A nanobody against a WYL domain-containing protein

Our target is a WYL domain-containing protein, possibly just one domain of it.

Target sequence: MNGLIAAAIEQRRLLKLVYSAGSRIVEPHVYGRTSDSKELLRCYQLAGESASRHRAGWKLLRARDVAAIEVLDVRFEPRAGYKPGDPAIRQVFARV

Starting nanobody: QVQLQESGGGLVQAGGSLRLSCAASGIIGRGNVMAWYRQTPGKQRERIAIIDSEGIGTYVDSVKGRFTISRDDAKNTMYLQMNSLIPEDTAVYYCNLLFFLRGDWVQFWGRGTQVTVSS

The two are predicted to dock like this:
């Protein structure tokens, strides 16, 4: 469990996430663990690098792939159309 | 070096409208994020509207349907159209830019513009 991700969700703060391909700015909404022990982060990406062509929008990210995390001193509000239940996330560590 | 300048604030009667502008100095390009925040004395800044890097705008419930965020990339300017104003909208309004510069995401804030809605 990554405590910085959980804290950012609870405080409704933006995250900067650094992956090998680059960095992203996201609104973290749900963080938890799957039945096969993978840790997933449901977030809305505001900007940055993406494996897909879409540099903004909803993303489901693997926490283990994050090389660096910074909790930004900038707050967000949960997005319209956000669905807090994700059937793949069996154990929720934090949600907005 | 980016500087942000808000304008368009002032005193308005309840039910009235204002249009706020946020002009960015320097070239900011595409792929940035712009937002409007507001703050009343003794409270934390609240994000009320945001445009993501793909141009999608979203709002908090308290302003949805009354406020519209937009941007003109040719002029490096963001706008907030504020309709059906109520006294609870009285605050200092700040523009915010998240901008990728030299391998890092940096934040810029405007100085703020006062909006006062009289009952």

The site spans target strands carrying K16, S23, I25, Y44 and L46, and loops around A56 and from L72 to R79. Numbering is sequential along each chain, with no antibody scheme, and every mutation is in the nanobody. All the structures and outcomes here are computed, not measured. Each mutant is compared with the parent sequence, the best design so far.

1. We begin with G31->N/D52->E. In CDR1, G31 grazes target A47; in CDR2, D52 hydrogen-bonds to target Y44 and rests against L46 and A56. The mutant ranks far worse, with no reliable predicted pose. Glutamate keeps the charge but may be too long for this spot, though losing glycine's flexibility could also matter.

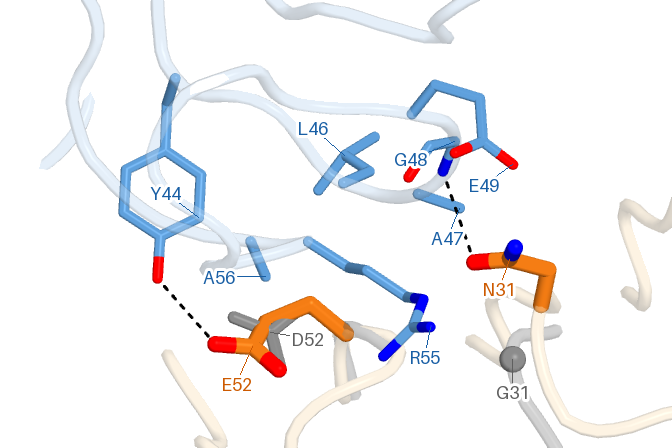
D52->E and G31->N near target Y44, L46 and A47, with old side chains gray, new ones orange and target residues blue. Throughout, dashed lines are the polar contacts of just the one model drawn; some don't hold up in repeat predictions, and the text doesn't count them.

2. Next is S53->N/E54->D/I56->Y/D104->A. In CDR2, S53 hydrogen-bonds to the target's L46 backbone, E54 to its R55 backbone, and I56 brushes its Y44. In CDR3, D104 forms a salt bridge with target K16. This ranks far worse. No convincing complex emerges, and with both loops altered we cannot single out a cause.

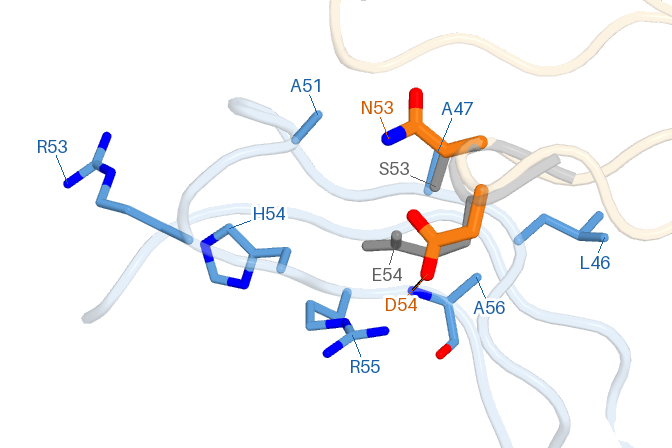
S53->N and E54->D beside target L46, A47 and R55.

3. In T58->E/Q107->G, CDR2's T58 hydrogen-bonds to target R79, and CDR3's Q107 lightly touches target V74. The pair ranks far worse and cannot be placed confidently. A glutamate near an arginine sounds attractive, so charge does not explain this; the longer side chain or a loosened CDR3 might.

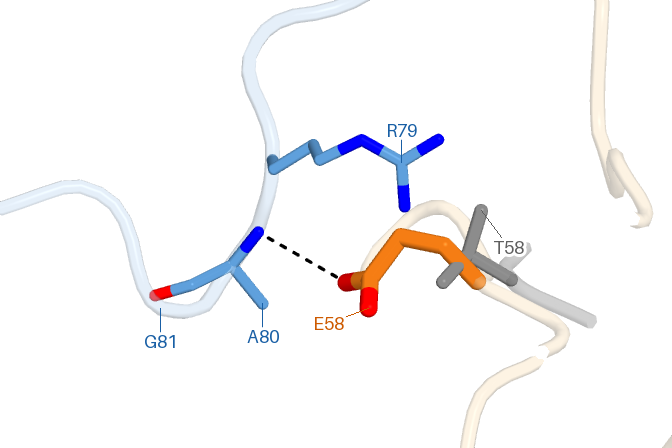
T58->E next to target R79 and A80.

4. Now consider V33->M/I56->L/D104->W/W105->S. CDR1's V33 leans on target L46, I56 skims Y44, and D104 pairs with K16. W105 hydrogen-bonds to target S23 and covers I25, A47 and G48. The result ranks far worse, without a dependable pose. Serine cannot cover what an aromatic ring does, which is one plausible cost among several.

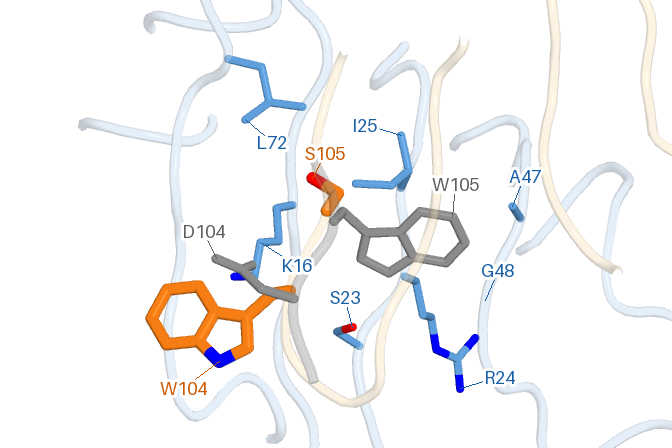
W105->S and D104->W, overlaid on the parent's pose, near target K16, S23 and I25.

5. D52->E/S53->K changes the neighbors that hold target Y44 and the L46 backbone. It too ranks far worse, and its placement is uncertain. Both side chains grow where the chains approach closely, so crowding is a reasonable guess.

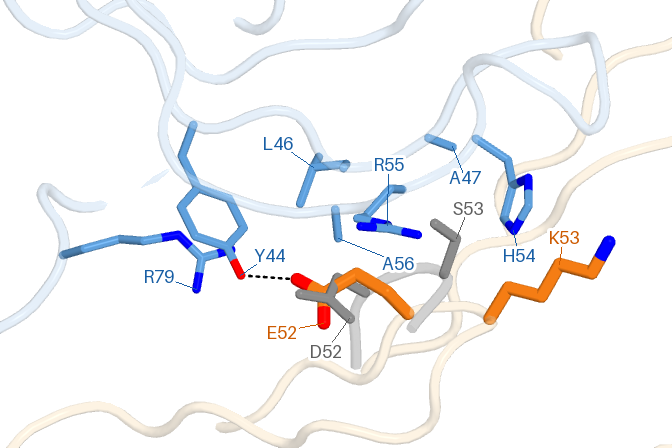
D52->E and S53->K facing target Y44, L46 and A56.

6. With D52->G/F100->Q, we remove the side chain bonded to target Y44 and replace a CDR3 ring that just reaches S23. The mutant ranks about the same, so the parent stays. The pose shifts: G52 only grazes target L46, Q100 hydrogen-bonds to S23, and nanobody E54 takes over the bond to Y44. In the framework, R47 trades its salt bridge with target E27 for contact with R75, while Y37 loses V74 and R75. Gains and losses seem to cancel.

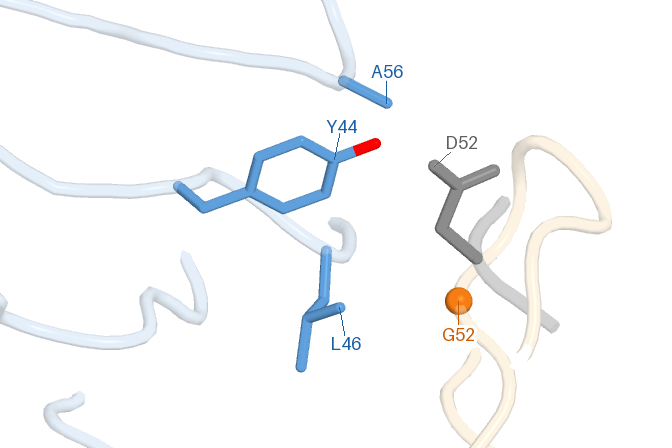
D52->G beside target Y44, L46 and A56.

7. V33->L/T58->V/F100->L/D104->Q alters contacts with target L46, R79, S23 and K16, respectively. It ranks far worse, yielding no trustworthy pose. Valine has threonine's shape without its hydroxyl, and glutamine lacks aspartate's charge, so weakened polar contacts may contribute.

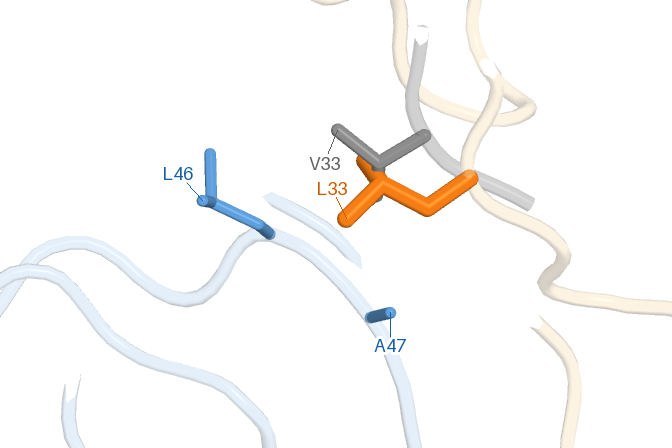
V33->L near target L46 and A47.

8. Take V33->D/D52->P/T58->K/W105->F. The old residues meet target L46, Y44, R79 and the I25 patch, in that order. This combination ranks far worse, and the prediction settles on no clear pose. An acid against leucine, a proline constraining CDR2 and a lysine near arginine are all suspects, so we learn little about any one mutation.

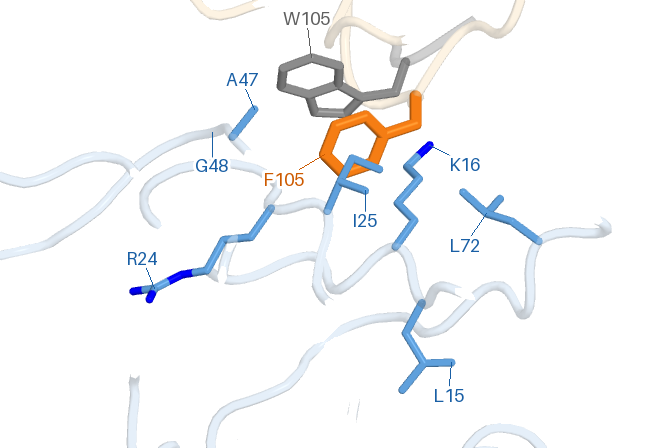
W105->F, overlaid on the parent's pose, near target K16, I25 and L72.

9. In I50->L/D52->Q/T58->D/L98->N, CDR2's I50 sits against target L46, D52 and T58 bond to Y44 and R79, and CDR3's L98 brushes L14 and I25. Again the mutant ranks far worse, with no credible pose. Reshaping so much of CDR2 may spoil its fit around target L46.

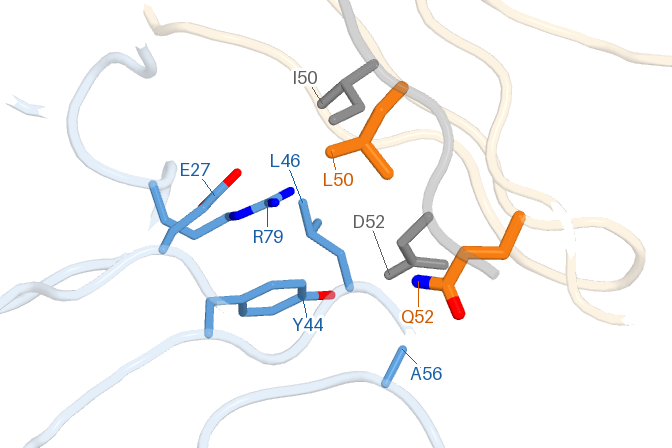
D52->Q and I50->L around target Y44 and L46.

10. I50->T/D52->N/S53->V/D104->L replaces residues surrounding target L46, along with the partner of K16. It ranks far worse, and its docking is unresolved. Threonine offers less nonpolar surface, valine has no hydroxyl, and both aspartate charges disappear; any of these could be responsible.

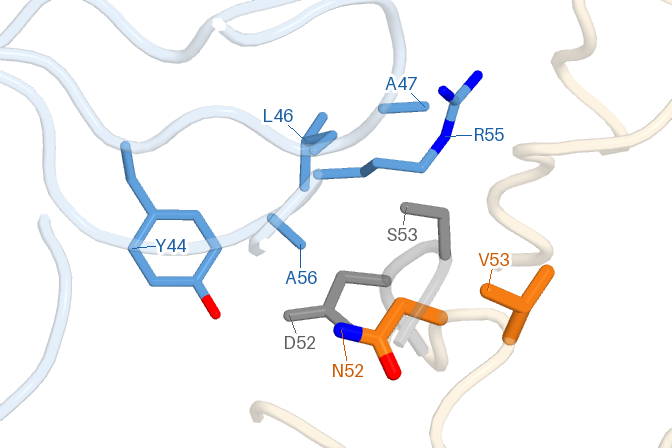
D52->N and S53->V, overlaid on the parent's pose, near target Y44, L46 and A47.

11. Then comes G31->N/D52->V/S53->L/I56->V. G31 and I56 lightly touch target A47 and Y44, while D52 and S53 hydrogen-bond to Y44 and L46. We get a design that ranks far worse and lacks a reliable pose. Hydrocarbon side chains cannot supply hydrogen bonds, which may be part of the reason.

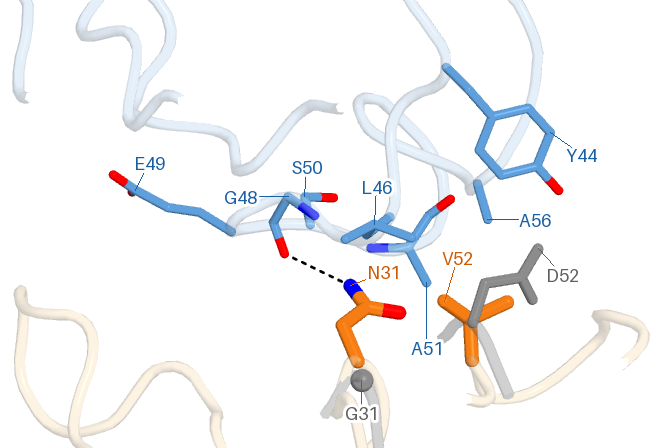
D52->V and G31->N near target Y44, L46 and G48.

12. S53->I/E54->Q/T58->L/F100->K affects the bonds to target L46, R55 and R79, plus the light touch on S23. This one ranks far worse, with no convincing arrangement of the chains. Larger nonpolar groups replace the hydroxyl-bearing serine and threonine, and the charge shifts positive near an arginine-rich surface. Either might hurt.

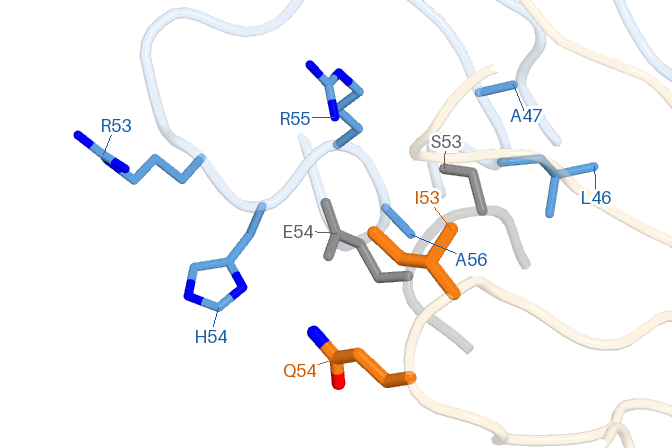
S53->I and E54->Q beside target L46, R55 and A56.

13. W105->F/V106->R lies entirely in CDR3. W105 bonds to target S23 and covers I25, A47 and G48; V106 has no lasting target contact. The mutant ranks better and becomes the parent sequence. F105 now lies against target K16, I25 and L72, while R106 makes no stable contact. Nanobody F100 settles onto target S23 and R24, and E54 onto R55, although the D104 salt bridge and Y37's contact with V74 are lost. The smaller ring may let CDR3 reseat itself. F105 also appeared in mutant 8, so context evidently matters, and we cannot exclude an indirect effect of R106.

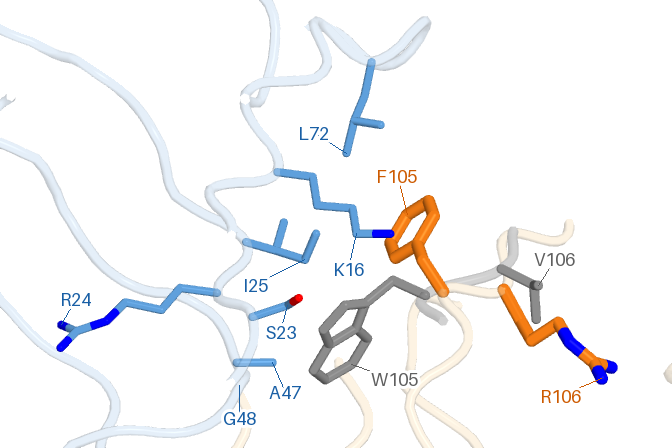
W105->F and V106->R near target K16, I25 and L72.

14. On that parent we make R30->N/F100->W/F105->Y/Q107->V. CDR1's R30 has no consistent contact. F100 covers target S23, R24, I25 and G48, F105 meets K16, I25 and L72, and Q107 rests on V74. This ranks better, and all four mutations carry forward. W100 extends its coverage to target A47, and Y105 keeps the old contacts while adding a hydrogen bond to E70. V107 stays on V74, and N30 remains uninvolved. A broader ring and a well-placed hydroxyl probably help, though neither is tested alone.

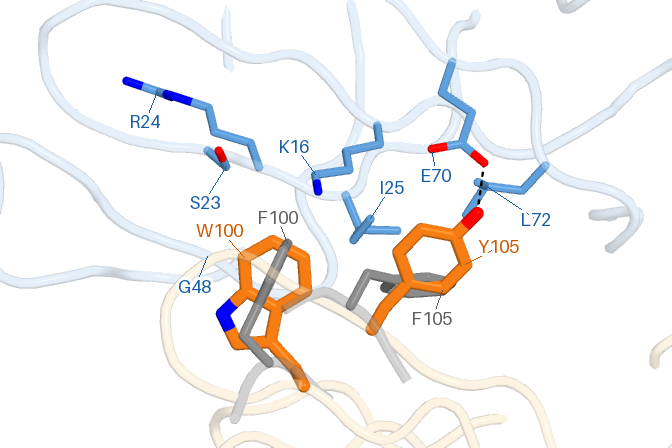
F100->W and F105->Y among target S23, I25, E70 and L72.

15. E54->D/L98->I changes an acid that lies along target H54, R55 and A56, bonding to the R55 backbone, and a leucine touching I25. It ranks about the same and is not kept. D54 bonds to the backbones of target R55 and A56, and I98 still meets I25. Y105 shifts from target K16 toward S23, A47 and G48, while W100 loses S23 and I25. This looks like a roughly even exchange of contacts.

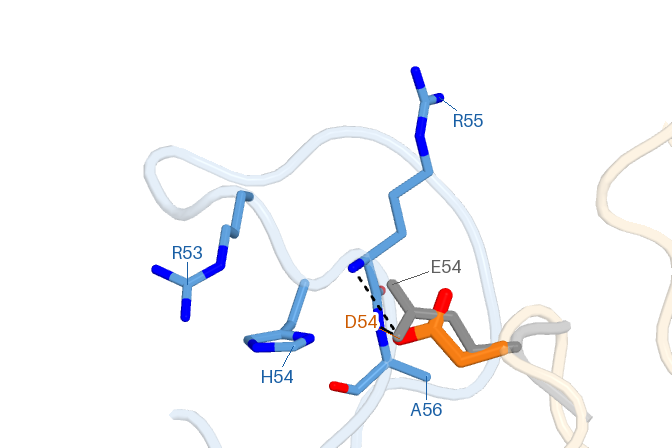
E54->D alongside target H54, R55 and A56.

16. Both residues changed in V33->I/I50->A press against target L46. The mutant ranks far worse, and no dependable pose is found. One side chain grows as the other shrinks, but the volumes apparently do not compensate, which suggests that the shape around this leucine matters.

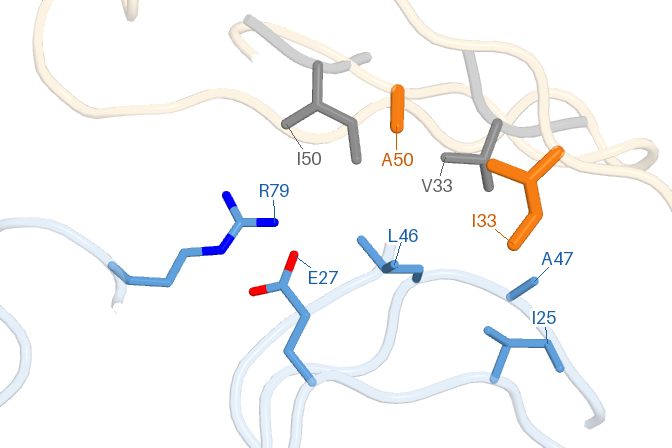
V33->I and I50->A around target L46.

17. D52->Y/W100->T replaces the hydrogen-bond partner of target Y44 and the ring spanning S23, R24, I25, A47 and G48. It ranks far worse, leaving the complex poorly defined. Tyrosine may crowd CDR2, while threonine would cover much less of the target than tryptophan.

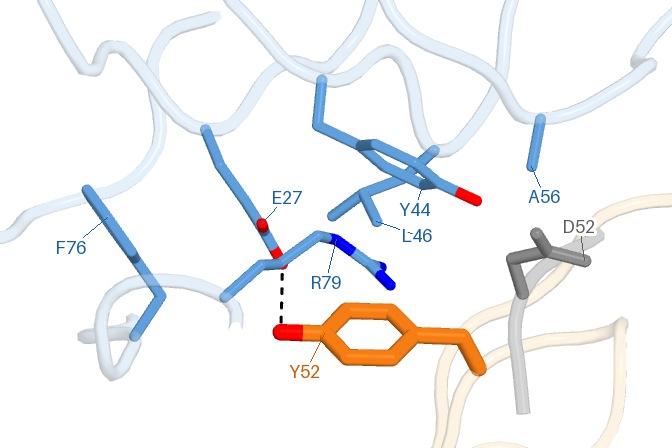
D52->Y near target Y44, L46 and A56.

18. In S53->T/Y105->M, S53 bonds to the target's L46 backbone and touches A47, while Y105 contacts K16, I25 and L72 and bonds to E70. The design ranks worse. T53 has no persistent contact, and M105 retains only target I25. Nanobody D52 loses its bond to Y44 and its contact with L46, and framework Q44 loses its bond to R75, though W100 gains target E49. Threonine's extra methyl may displace CDR2, and methionine offers neither ring nor hydroxyl.

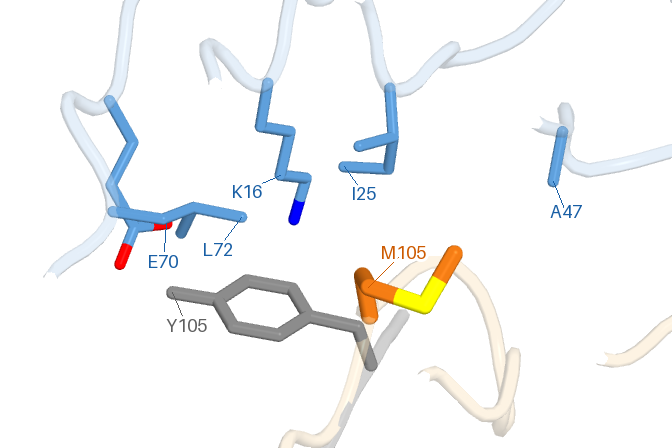
Y105->M near target K16, I25, E70 and L72.

19. V33->F/S53->W changes the valine against target L46 and the serine bonded to its backbone. The mutant ranks far worse, with no reliable placement. The likely reason is that such large rings keep the chains from approaching closely here.

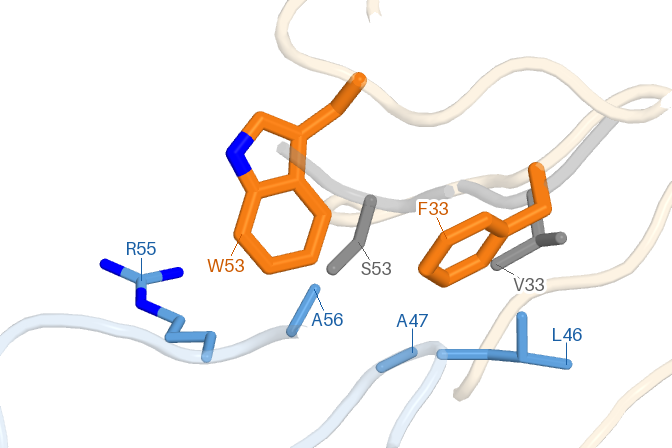
S53->W and V33->F, overlaid on the parent's pose, near target L46, A47 and A56.

The best design overall is mutant 14, which differs from the start by R30->N/F100->W/W105->Y/V106->R/Q107->V. It ranks far better than the starting nanobody, and its predicted interface is moderately confident.

Final sequence: QVQLQESGGGLVQAGGSLRLSCAASGIIGNGNVMAWYRQTPGKQRERIAIIDSEGIGTYVDSVKGRFTISRDDAKNTMYLQMNSLIPEDTAVYYCNLLFWLRGDYRVFWGRGTQVTVSS

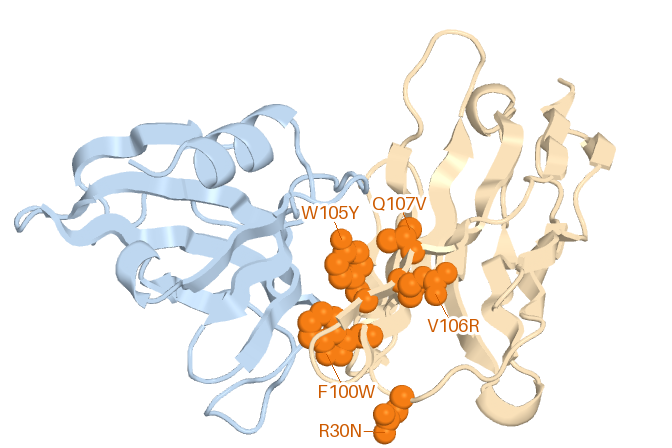
The final complex, with the target pale blue, the nanobody pale orange and side chains that differ from the start as orange spheres.

So what does this target want? Around its Y44 and L46, the predictions favor the original close fit: nonpolar V33 and I50, and small, polar D52 and S53. An acid at nanobody position 54 suits the target's R55 backbone, and T58 supplies a hydrogen bond to R79. The framework contributes too, with R47 paired to target E27, and Y37 and Q44 bonded to R75.

Around target I25, the predictions favor aromatic rings in CDR3: tryptophan at 100 reaching from S23 to G48, and tyrosine at 105 lying against K16 and L72 while bonding to E70. L98 and V107 add nonpolar contact with target I25 and V74. D104 pairs with target K16 in the final model, although mutant 13 improves without that salt bridge.

The predictions argue against added bulk at nanobody positions 33, 52 and 53, and against giving up the final CDR3 rings. Every mutant altering 33, 50, 53, 58 or 104 ranks lower, and the only tolerated replacement at 52 is glycine, with a shifted pose. Since mutations always come in groups here, these are inferences about single positions, and real binding remains untested.